# Substitutions in an antibody Fv modelled against a Dabb family protein

The target was a Dabb family protein from Eubacteriales, possibly a single domain of it. Every structure described here, and every gain, loss or tie, was computed rather than measured.

Target sequence: MIRHIVAWAHQKGFSAEENQHNAQKVKETLEALKGQIEGVVELEVLIDPLDTSDKSVMLISLFASQAALAAYQVHPAHLEAAGFVKSVMEERICLDFDLG

Starting Fv, numbered sequentially along each chain: VH: DVQLQESGPSLVKPSQTLSLTCSVTGDSITRYDWSWIRKFPGNRLEYMGYVNYLGAAVYNPSLKSRISITRDTSKNQYYLDLNSVTTEDTATYYCANGDELYWGQGTLVTVSA VL: DIVLTQSPATLSVTPGNSVSLSCRASQSVYHALHWYQQKSHESPRLLIKAASRRASGIPSRFSGSGSGTDFTLSINSVETEDFGMYFCQQDFSAISTFGGGTKLEIK

Predicted complex (target, then binder):
């Protein structure tokens, strides 16, 4: 199984209220993909960071295989969701681990 | 710094396959998405598609069955194959890194009988 | 496809004057709109990311504004090195699209 973790900062230029709205929409849009895309075992988006957090939004997900993760990345539903994420988030980091 | 360099033929005959190589230096191609973009005579730009950091590709629907973008991580290269070309495929072809938009210098490919 | 319409097609300006270039999207792209400069015989160079964020190394005379469907690139006090083509690009969709360009030329 593959652990896939992605974290972002909010883009500059949004108010705190806008950041909260955008983060909520990112969470709703990405979490909906679990029911649409085969091979997604777990998918959760965390949007309420503590002040000590370097990033503001985190996706934590689990995929059946590396092939499933690759297919997820190019799935039409994911590509549509990613458009909004790119429009409101920045400083993306990605961590991929093979859990065996 | 990441550097990209296109290579391949400058002249291709109609109905043949246009094949280009992008050689990447300065970082591993496994860290980014990598794209092909072309500029037609008259300054129109077209995004052709990309291969992602896991090796899966997404293509412009206008090119769908004609285009293939692949990579070889051992050579730090990625490739464009465009099948069944016509004179309308004459353009300057660029490889580019998607996120920071590093661009190669471009290579002019002419499709002519 | 998301169509980006740039206007004007050509803009003649005397160095030292200021200009604004327009890019309009056929549907909302939120802030996923970027601006590039391309001089003759060069590759495109990113100027503005995400509608308003100046890329590293880009002079402060360049600025971007707008969101949704209407976007503007502003160049205050145009310098001779600024002449060339300017393109907008949206990457809200998986396959991005470009505008037709604006040529900035000396008056």
């Amino acid at each position: 199984m593959i652990r896939h973790i992605v974290a972002w900062a909010h883009q500059k230029g949004f108010s705190a209220e806008e950041n909260q709205h955008n983060a909520q929409k990112v969470k709703e849009t990405l979490e909906a993909l679990k029911g649409q895309i085969e091979g997604v075992v777990e998918l959760e988006v965390l949007i309420d960071p503590l002040d000590t957090s370097d990033k503001s939004v985190m996706l934590i997900s689990l995929f059946a295989s590396q092939a499933a993760l690759a297919a997820y990345q190019v799935h039409p539903a994911h590509l549509e969701a990613a458009g909004f994420v790119k429009s409101v988030m920045e400083e993306r980091i990605c961590l991929d681990f093979d859990l065996g | 710094d990441v550097q990209l360099q296109e290579s391949g033929p400058s002249l291709v005959k109609p109905s043949q396959t246009l094949s280009l190589t992008c050689s990447v230096t300065g970082d591993s191609i496994t860290r980014y998405d990598w794209s092909w973009i072309r500029k037609f005579p008259g300054n129109r730009l077209e995004y052709m598609g990309y291969v992602n950091y896991l090796g899966a590709a997404v293509y412009n629907p206008s090119l769908k069955s004609r285009i293939s973008i692949t990579r070889d991580t051992s050579k730090n290269q990625y490739y464009l194959d465009l099948n069944s070309v016509t004179t309308e495929d004459t353009a300057t072809y660029y490889c580019a890194n998607g996120d920071e938009l590093y661009w190669g210098q471009g290579t002019l490919v002419t499709v002519s009988a | 496809d998301i169509v980006l319409t740039q206007s004007p097609a050509t803009l003649s300006v005397t160095p030292g004057n200021s200009v604004s270039l327009s890019c309009r999207a056929s549907q909302s792209v939120y802030h996923a709109l970027h601006w590039y400069q391309q001089k003759s015989h060069e590759s495109p160079r990113l100027l503005i990311k995400a509608a308003s964020r100046r890329a590293s190394g880009i002079p402060s005379r360049f600025s971007g504004s707008g969101s949704g469907t209407d976007f503007t690139l502003s160049i205050n006090s145009v310098e001779t090195e600024d002449f060339g083509m300017y393109f907008c690009q949206q990457d809200f969709s998986a396959i991005s699209t470009f505008g037709g360009g604006t040529k900035l030329e000396i008056k």

In the starting model, heavy-chain CDR-H2 lay against a helical surface of the target, with L54 on L69 and A70, A56 on V74, and V58 on V74 and L79. Heavy-chain Y53 hydrogen-bonded to D96 on a target strand.

Light-chain Y30, A32, F92 and A94 covered the target's helical residues L79, G83, F84 and S87, and light-chain D91 made a backbone hydrogen bond to target K86. Two target loops were also engaged: light-chain H31 rested on F14, and light-chain R53 formed a salt bridge with E90. Each variant was built on, and compared with, the best design so far, called the template.

## Heavy-chain V58R with light-chain A50S+D91R+F92H

Predicted affinity decreased sharply. No reliable pose emerged, so the new contacts were unknown. Heavy-chain V58 had sat against target V74 and L79, a hydrophobic site that may suit a long, charged arginine poorly, but any of the substitutions could have contributed.

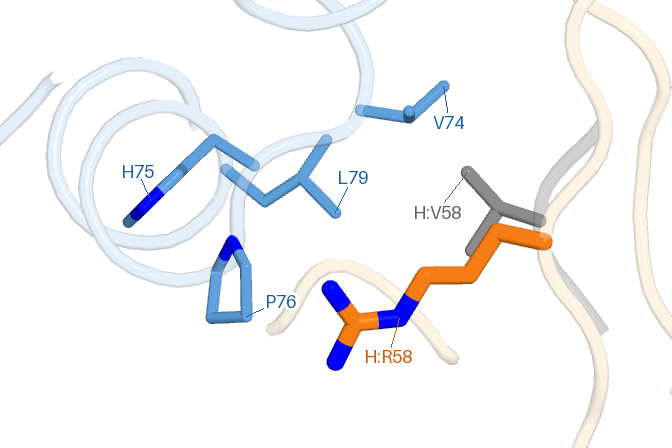
Heavy-chain V58R near target V74 and L79, with the old side chain gray, the new one orange and target residues blue. The close-ups each come from a single predicted structure, whose polar contacts are dashed; some don't hold up in repeat predictions, and the text doesn't count them.

## Heavy-chain V58T with light-chain Y30I+A32Y+D91L

This variant was far inferior by the score. It too could not be placed with confidence. Light-chain A32 had lain against target S87, where a tyrosine might not fit, and heavy-chain T58 brought a hydroxyl to a nonpolar site. Neither explanation was tested alone.

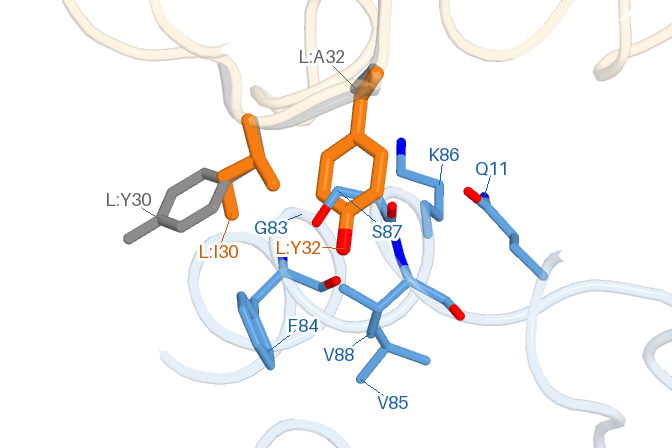
Light-chain A32Y+Y30I, laid onto the template's pose, near target F84, S87 and V88.

## Light-chain H31R+F92H

Predicted affinity increased, and the pair entered the template. Where light-chain H31 had rested on target F14, arginine lay along G13 and F14 and hydrogen-bonded to the K12 backbone. Its length and hydrogen-bond donors plausibly suited the loop's carbonyls.

Light-chain H92 gave up the phenylalanine's contact with target F84 but hydrogen-bonded to S87 and the G83 backbone, while light-chain Y30 gained contact with target V88. The credit could not be divided.

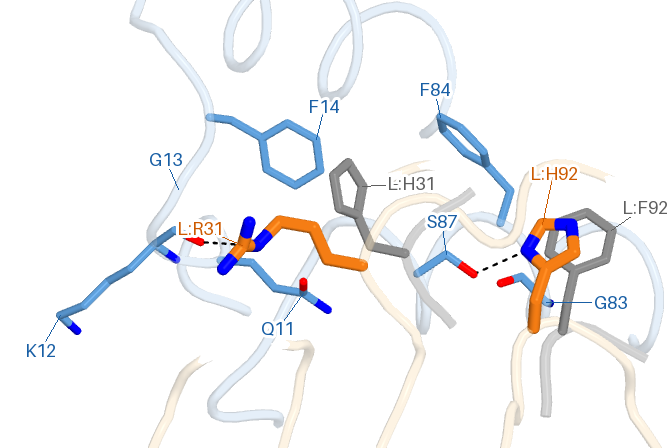
Light-chain F92H+H31R with target K12, G13, F14, G83 and S87.

## Light-chain S52I+R53Q

These substitutions were predicted to be helpful and were carried forward. Light-chain S52 had made no lasting contact, whereas isoleucine grazed target K12 and G13. Light-chain Q53 replaced the salt bridge to target E90 with a hydrogen bond, and light-chain R31 gained a bond to the target's G13 backbone. The charge pair was evidently dispensable here, perhaps because exposed salt bridges gain little in competition with water.

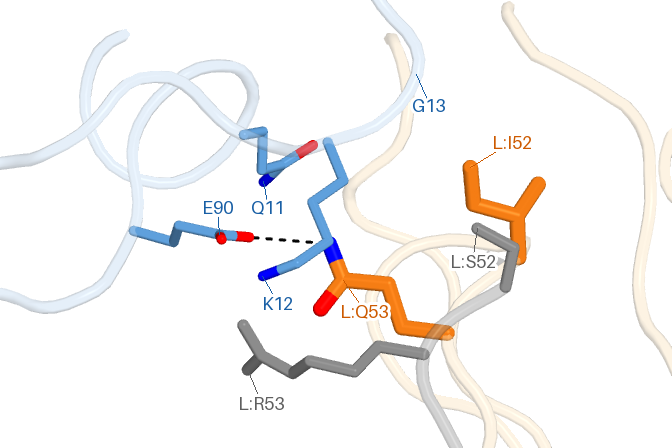
Light-chain R53Q+S52I with target K12, G13 and E90.

## Heavy-chain A56G+E100D with light-chain Y30V+H92Y

The variant was superior by the score and became the template. Light-chain Y92 traded the histidine's hydrogen bonds for packing against target G83, F84 and S87. Glycine leaves a helix surface open, which may suit a broad ring. Light-chain V30 kept contact with target F84 and S87 but lost a hydrogen bond that Y30 had by then formed to K25.

In the heavy chain, G56 only brushed target V74, position 100 remained without a stable contact, and Y53 gained contact with target Q73. The source of the improvement was not isolated.

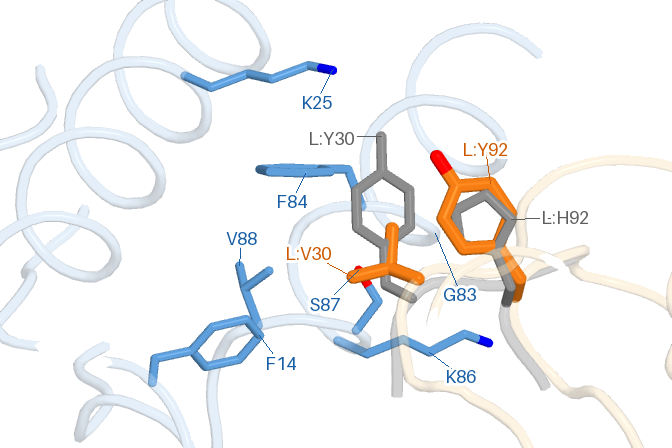
Light-chain H92Y+Y30V with target K25, G83, F84 and S87.

## Light-chain Y92T+S93A

Predicted affinity decreased. Light-chain T92 left target F84 and scarcely reached G83 and S87, while A93 lost the serine's faint contact with K86. Light-chain V30 picked up target F14, but threonine was probably too short to replace the ring.

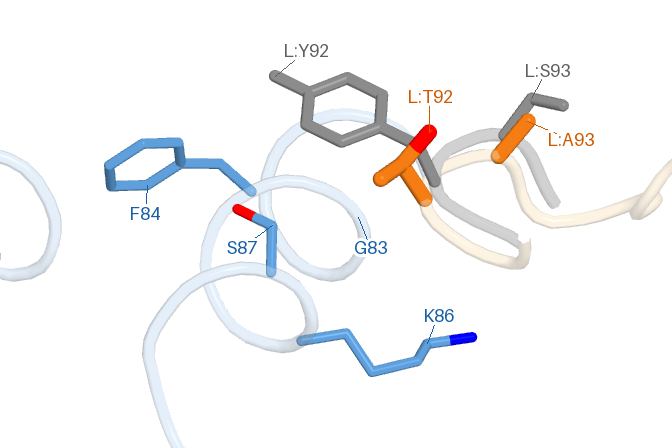
Light-chain Y92T+S93A with target G83, F84, K86 and S87.

## Heavy-chain Y53R with light-chain D91Q

The combination was predicted to be harmful. Heavy-chain Y53 had lain against target Q73 and C94 and bonded to D96. Arginine might have been expected to pair with that aspartate, but it lost these contacts and approached target R92, a likely source of repulsion. Light-chain Q91 also lost the backbone bond to target K86, although heavy-chain L54 gained contact with Q73.

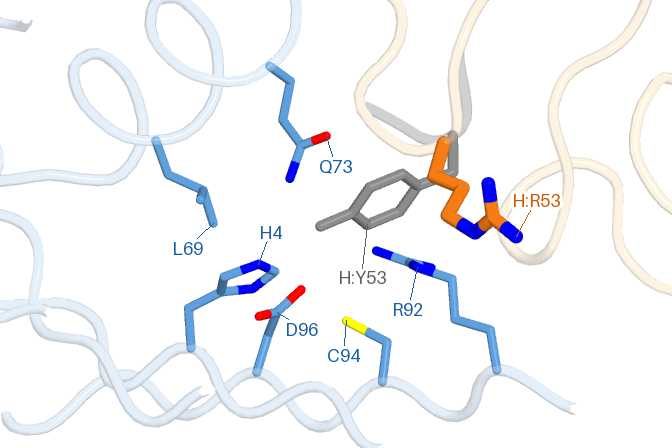
Heavy-chain Y53R with target Q73, R92, C94 and D96.

## Light-chain D91L+Y92R

Predicted affinity was essentially unchanged, and the template stayed. Light-chain R92 still covered target G83 and F84, lost S87, and formed a salt bridge and a backbone hydrogen bond with E80. Light-chain L91 lost the bond to target K86. Gains and losses may have cancelled, with arginine's long chain partly standing in for the ring.

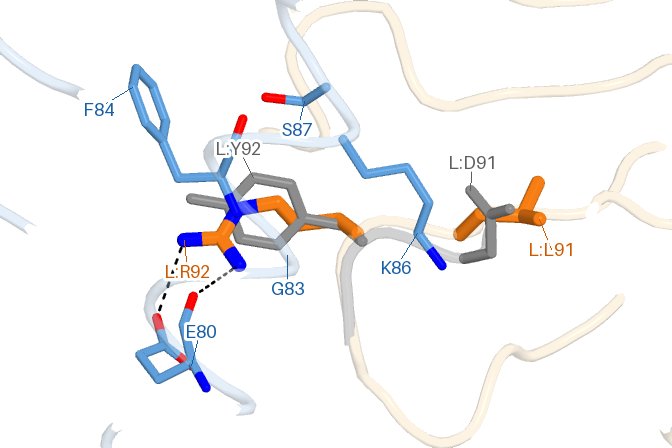
Light-chain Y92R+D91L with target E80, G83, F84 and K86.

## Heavy-chain G56D with light-chain D91E

This pair was predicted to be harmless but no better, and it was not adopted. Heavy-chain D56 merely skimmed target A70 and V74, and light-chain E91 preserved the backbone bond to K86. Neither side chain appeared to be tightly enclosed by the target.

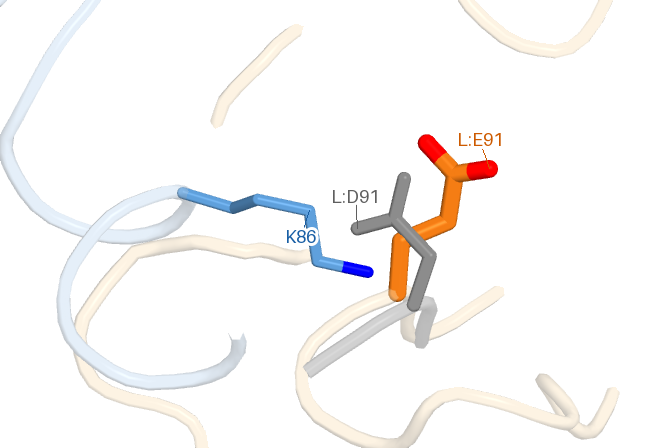
Light-chain D91E beside target K86.

## Heavy-chain Y53F+V58T with light-chain R31P+A32G

Predicted affinity fell steeply. The model gave no trustworthy pose. Heavy-chain F53 lacked the hydroxyl for bonding to target D96, and light-chain P31 could not donate a hydrogen bond to G13. Both were plausible causes, though the other substitutions could not be excluded.

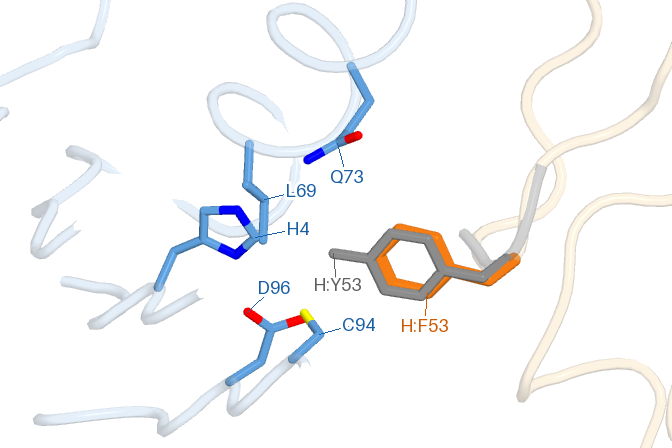
Heavy-chain Y53F, laid onto the template's pose, near target Q73, C94 and D96.

## Light-chain A32G+S93T

The variant was level with the template by the score and was set aside. Light-chain G32 kept only a trace of the alanine's contact with target S87, and T93 lost the serine's slight contact with K86. Both contacts seemed to matter little, which also suggested that A32G alone had not caused the preceding decrease.

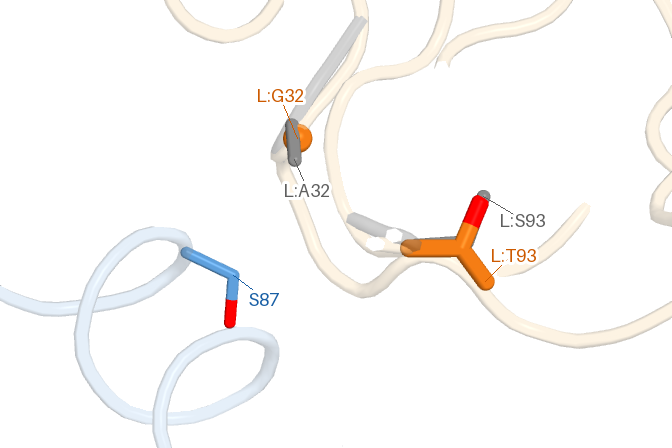
Light-chain A32G+S93T near target S87.

## Heavy-chain Y50I+Y53L with light-chain R31S+D91P

These substitutions were predicted to be very harmful. In the heavy chain, I50 lost a marginal contact with target L79, and L53 left Q73 and C94 and could not bond to D96. Light-chain S31 bonded to target Q11 and the S87 backbone but abandoned G13 and F14, while P91 kept the backbone bond to K86. The new hydrogen bonds apparently could not make up for the lost interactions.

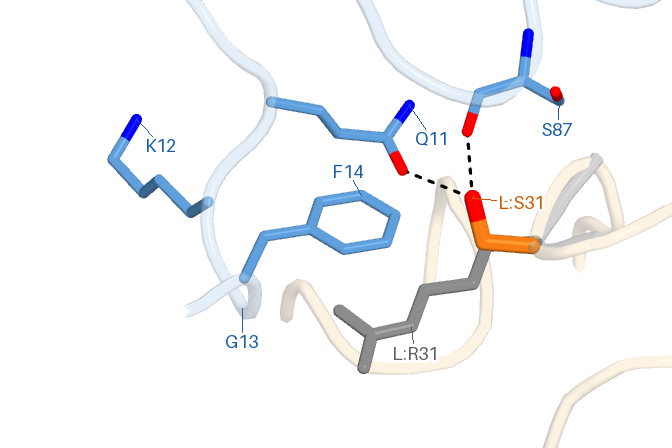
Light-chain R31S with target Q11, G13, F14 and S87.

## Heavy-chain L54F with light-chain R31H

The variant was inferior by the score. Heavy-chain F54 added target Q66 and Q73 to the leucine's contacts, and heavy-chain Y53 gained a hydrogen bond to Q73. Light-chain H31 still lay on target G13 and F14 but bonded to Q11 instead of the G13 backbone. Losing that backbone bond may have mattered, although the otherwise richer contacts did not explain the result.

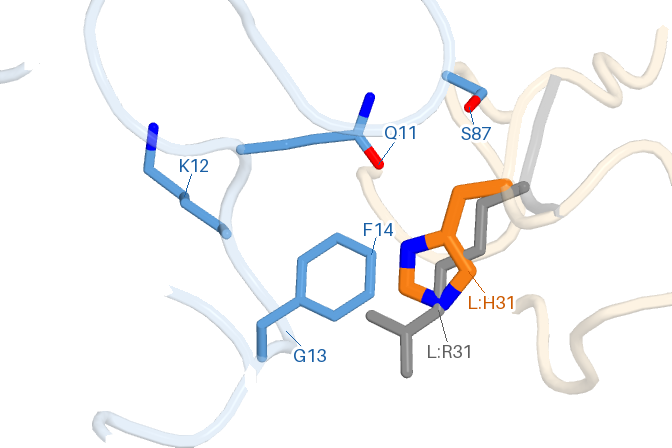
Light-chain R31H with target Q11, G13 and F14.

## Light-chain R31G+I52W

A decrease in predicted affinity followed. Light-chain G31 lost the arginine's hold on target G13 and F14 and barely reached S87. Light-chain W52 settled against target K12 and G13 more fully than isoleucine had, but covering the loop from this position seemingly did not replace the arginine.

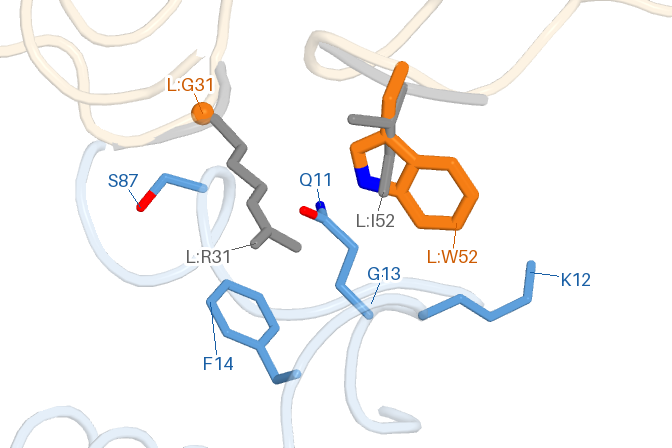
Light-chain R31G+I52W with target K12, G13, F14 and S87.

## Light-chain D91Y+S93P

Predicted affinity held steady, and the template was retained. Light-chain Y91 kept the backbone bond to target K86, and P93 brushed that lysine as serine had. A bond made through the main chain can survive very different side chains, which probably explained the tolerance.

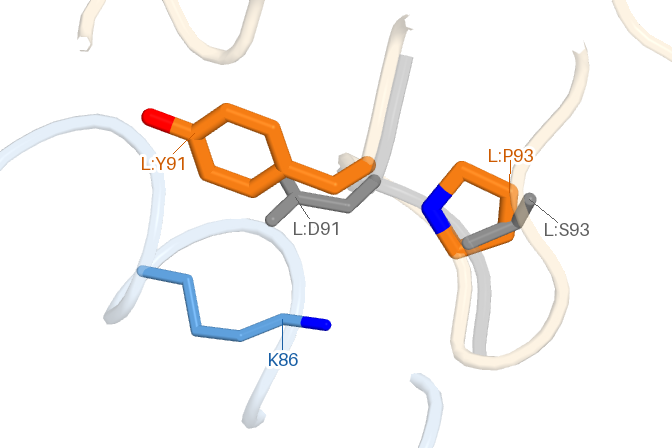
Light-chain D91Y+S93P beside target K86.

## Heavy-chain Y53F+L54Y with light-chain D91Q+A94I

By the score, this variant was markedly inferior. Heavy-chain F53 shifted to target R92, giving up Q73, C94 and D96. Heavy-chain Y54 took over the bond to target D96 and added one to H4, keeping L69 and gaining Q73 but leaving A70. Light-chain Q91 lost target K86, while I94 stayed on L79. Supplying the hydroxyl from the neighbouring position did not rescue this combination.

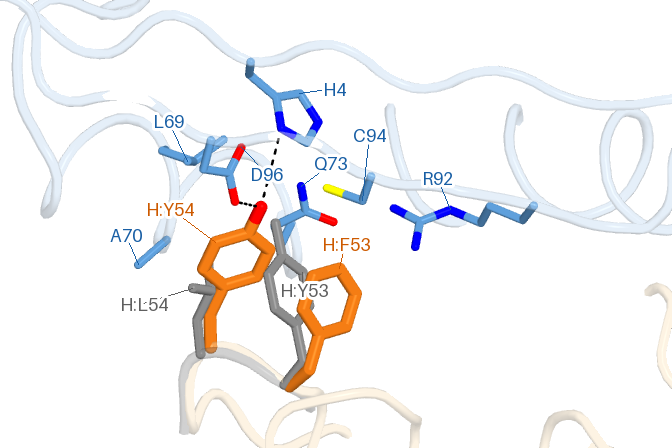
Heavy-chain L54Y+Y53F with target H4, L69, Q73, R92 and D96.

## Light-chain R31W+Y92Q

Predicted affinity decreased greatly. Light-chain W31 touched target F14 but lost G13 and its backbone bond, and Q92 kept G83 and S87 but lost F84. The bond between light-chain D91 and target K86 also disappeared. Weakening the hold on loop and helix together probably accounted for the size of the drop.

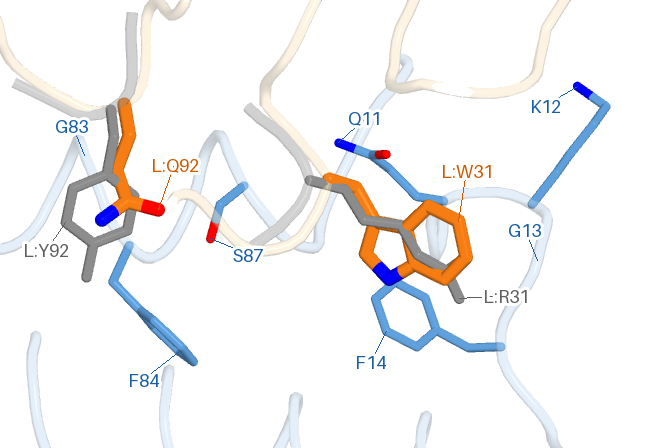
Light-chain R31W+Y92Q with target G13, F14, G83, F84 and S87.

## The final design

The best design carried heavy-chain A56G+E100D and light-chain Y30V+H31R+S52I+R53Q+F92Y. It was far superior to the start by the score, and its interface was modelled with confidence.

Final Fv: VH: DVQLQESGPSLVKPSQTLSLTCSVTGDSITRYDWSWIRKFPGNRLEYMGYVNYLGGAVYNPSLKSRISITRDTSKNQYYLDLNSVTTEDTATYYCANGDDLYWGQGTLVTVSA VL: DIVLTQSPATLSVTPGNSVSLSCRASQSVVRALHWYQQKSHESPRLLIKAAIQRASGIPSRFSGSGSGTDFTLSINSVETEDFGMYFCQQDYSAISTFGGGTKLEIK

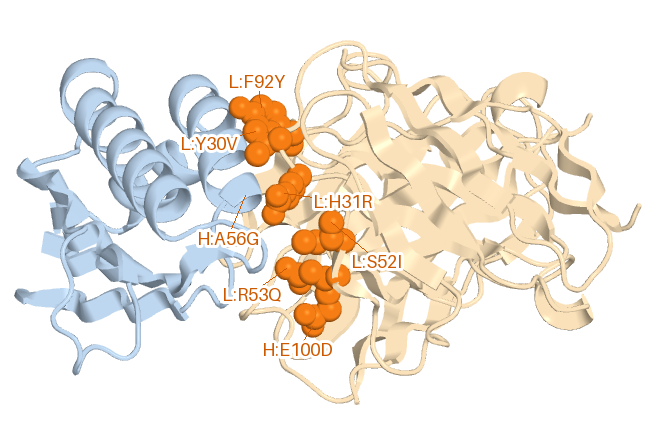
The final complex, with the target pale blue, the binder pale orange and side chains that differ from the start as orange spheres.

## What the target wanted

The predictions favored tyrosine at heavy-chain 53, against target Q73 and C94 and bonded to D96, and arginine at light-chain 31, along G13 and F14 and bonded to the loop backbone. Every variant replacing either residue was inferior, although each carried other substitutions too. Light-chain 92 suited a large side chain covering target G83 and F84, such as tyrosine or, in one combination, arginine.

Modest nonpolar residues completed the modelled interface: heavy-chain L54 and V58 and light-chain A94 over target L69, A70, V74 and L79, and light-chain V30 on F84 and S87. Neutral light-chain Q53 sufficed opposite target E90. Light-chain 91, whose bond to target K86 ran through the backbone, tolerated several side chains, as did light-chain 93 and heavy-chain 56.

The predictions argued against positive charge near target R92, a short side chain at light-chain 92, and giving up the tyrosine or arginine anchor for new contacts nearby. More tentatively, they disfavored polar residues at heavy-chain 58 and bulk at heavy-chain 54 or light-chain 32.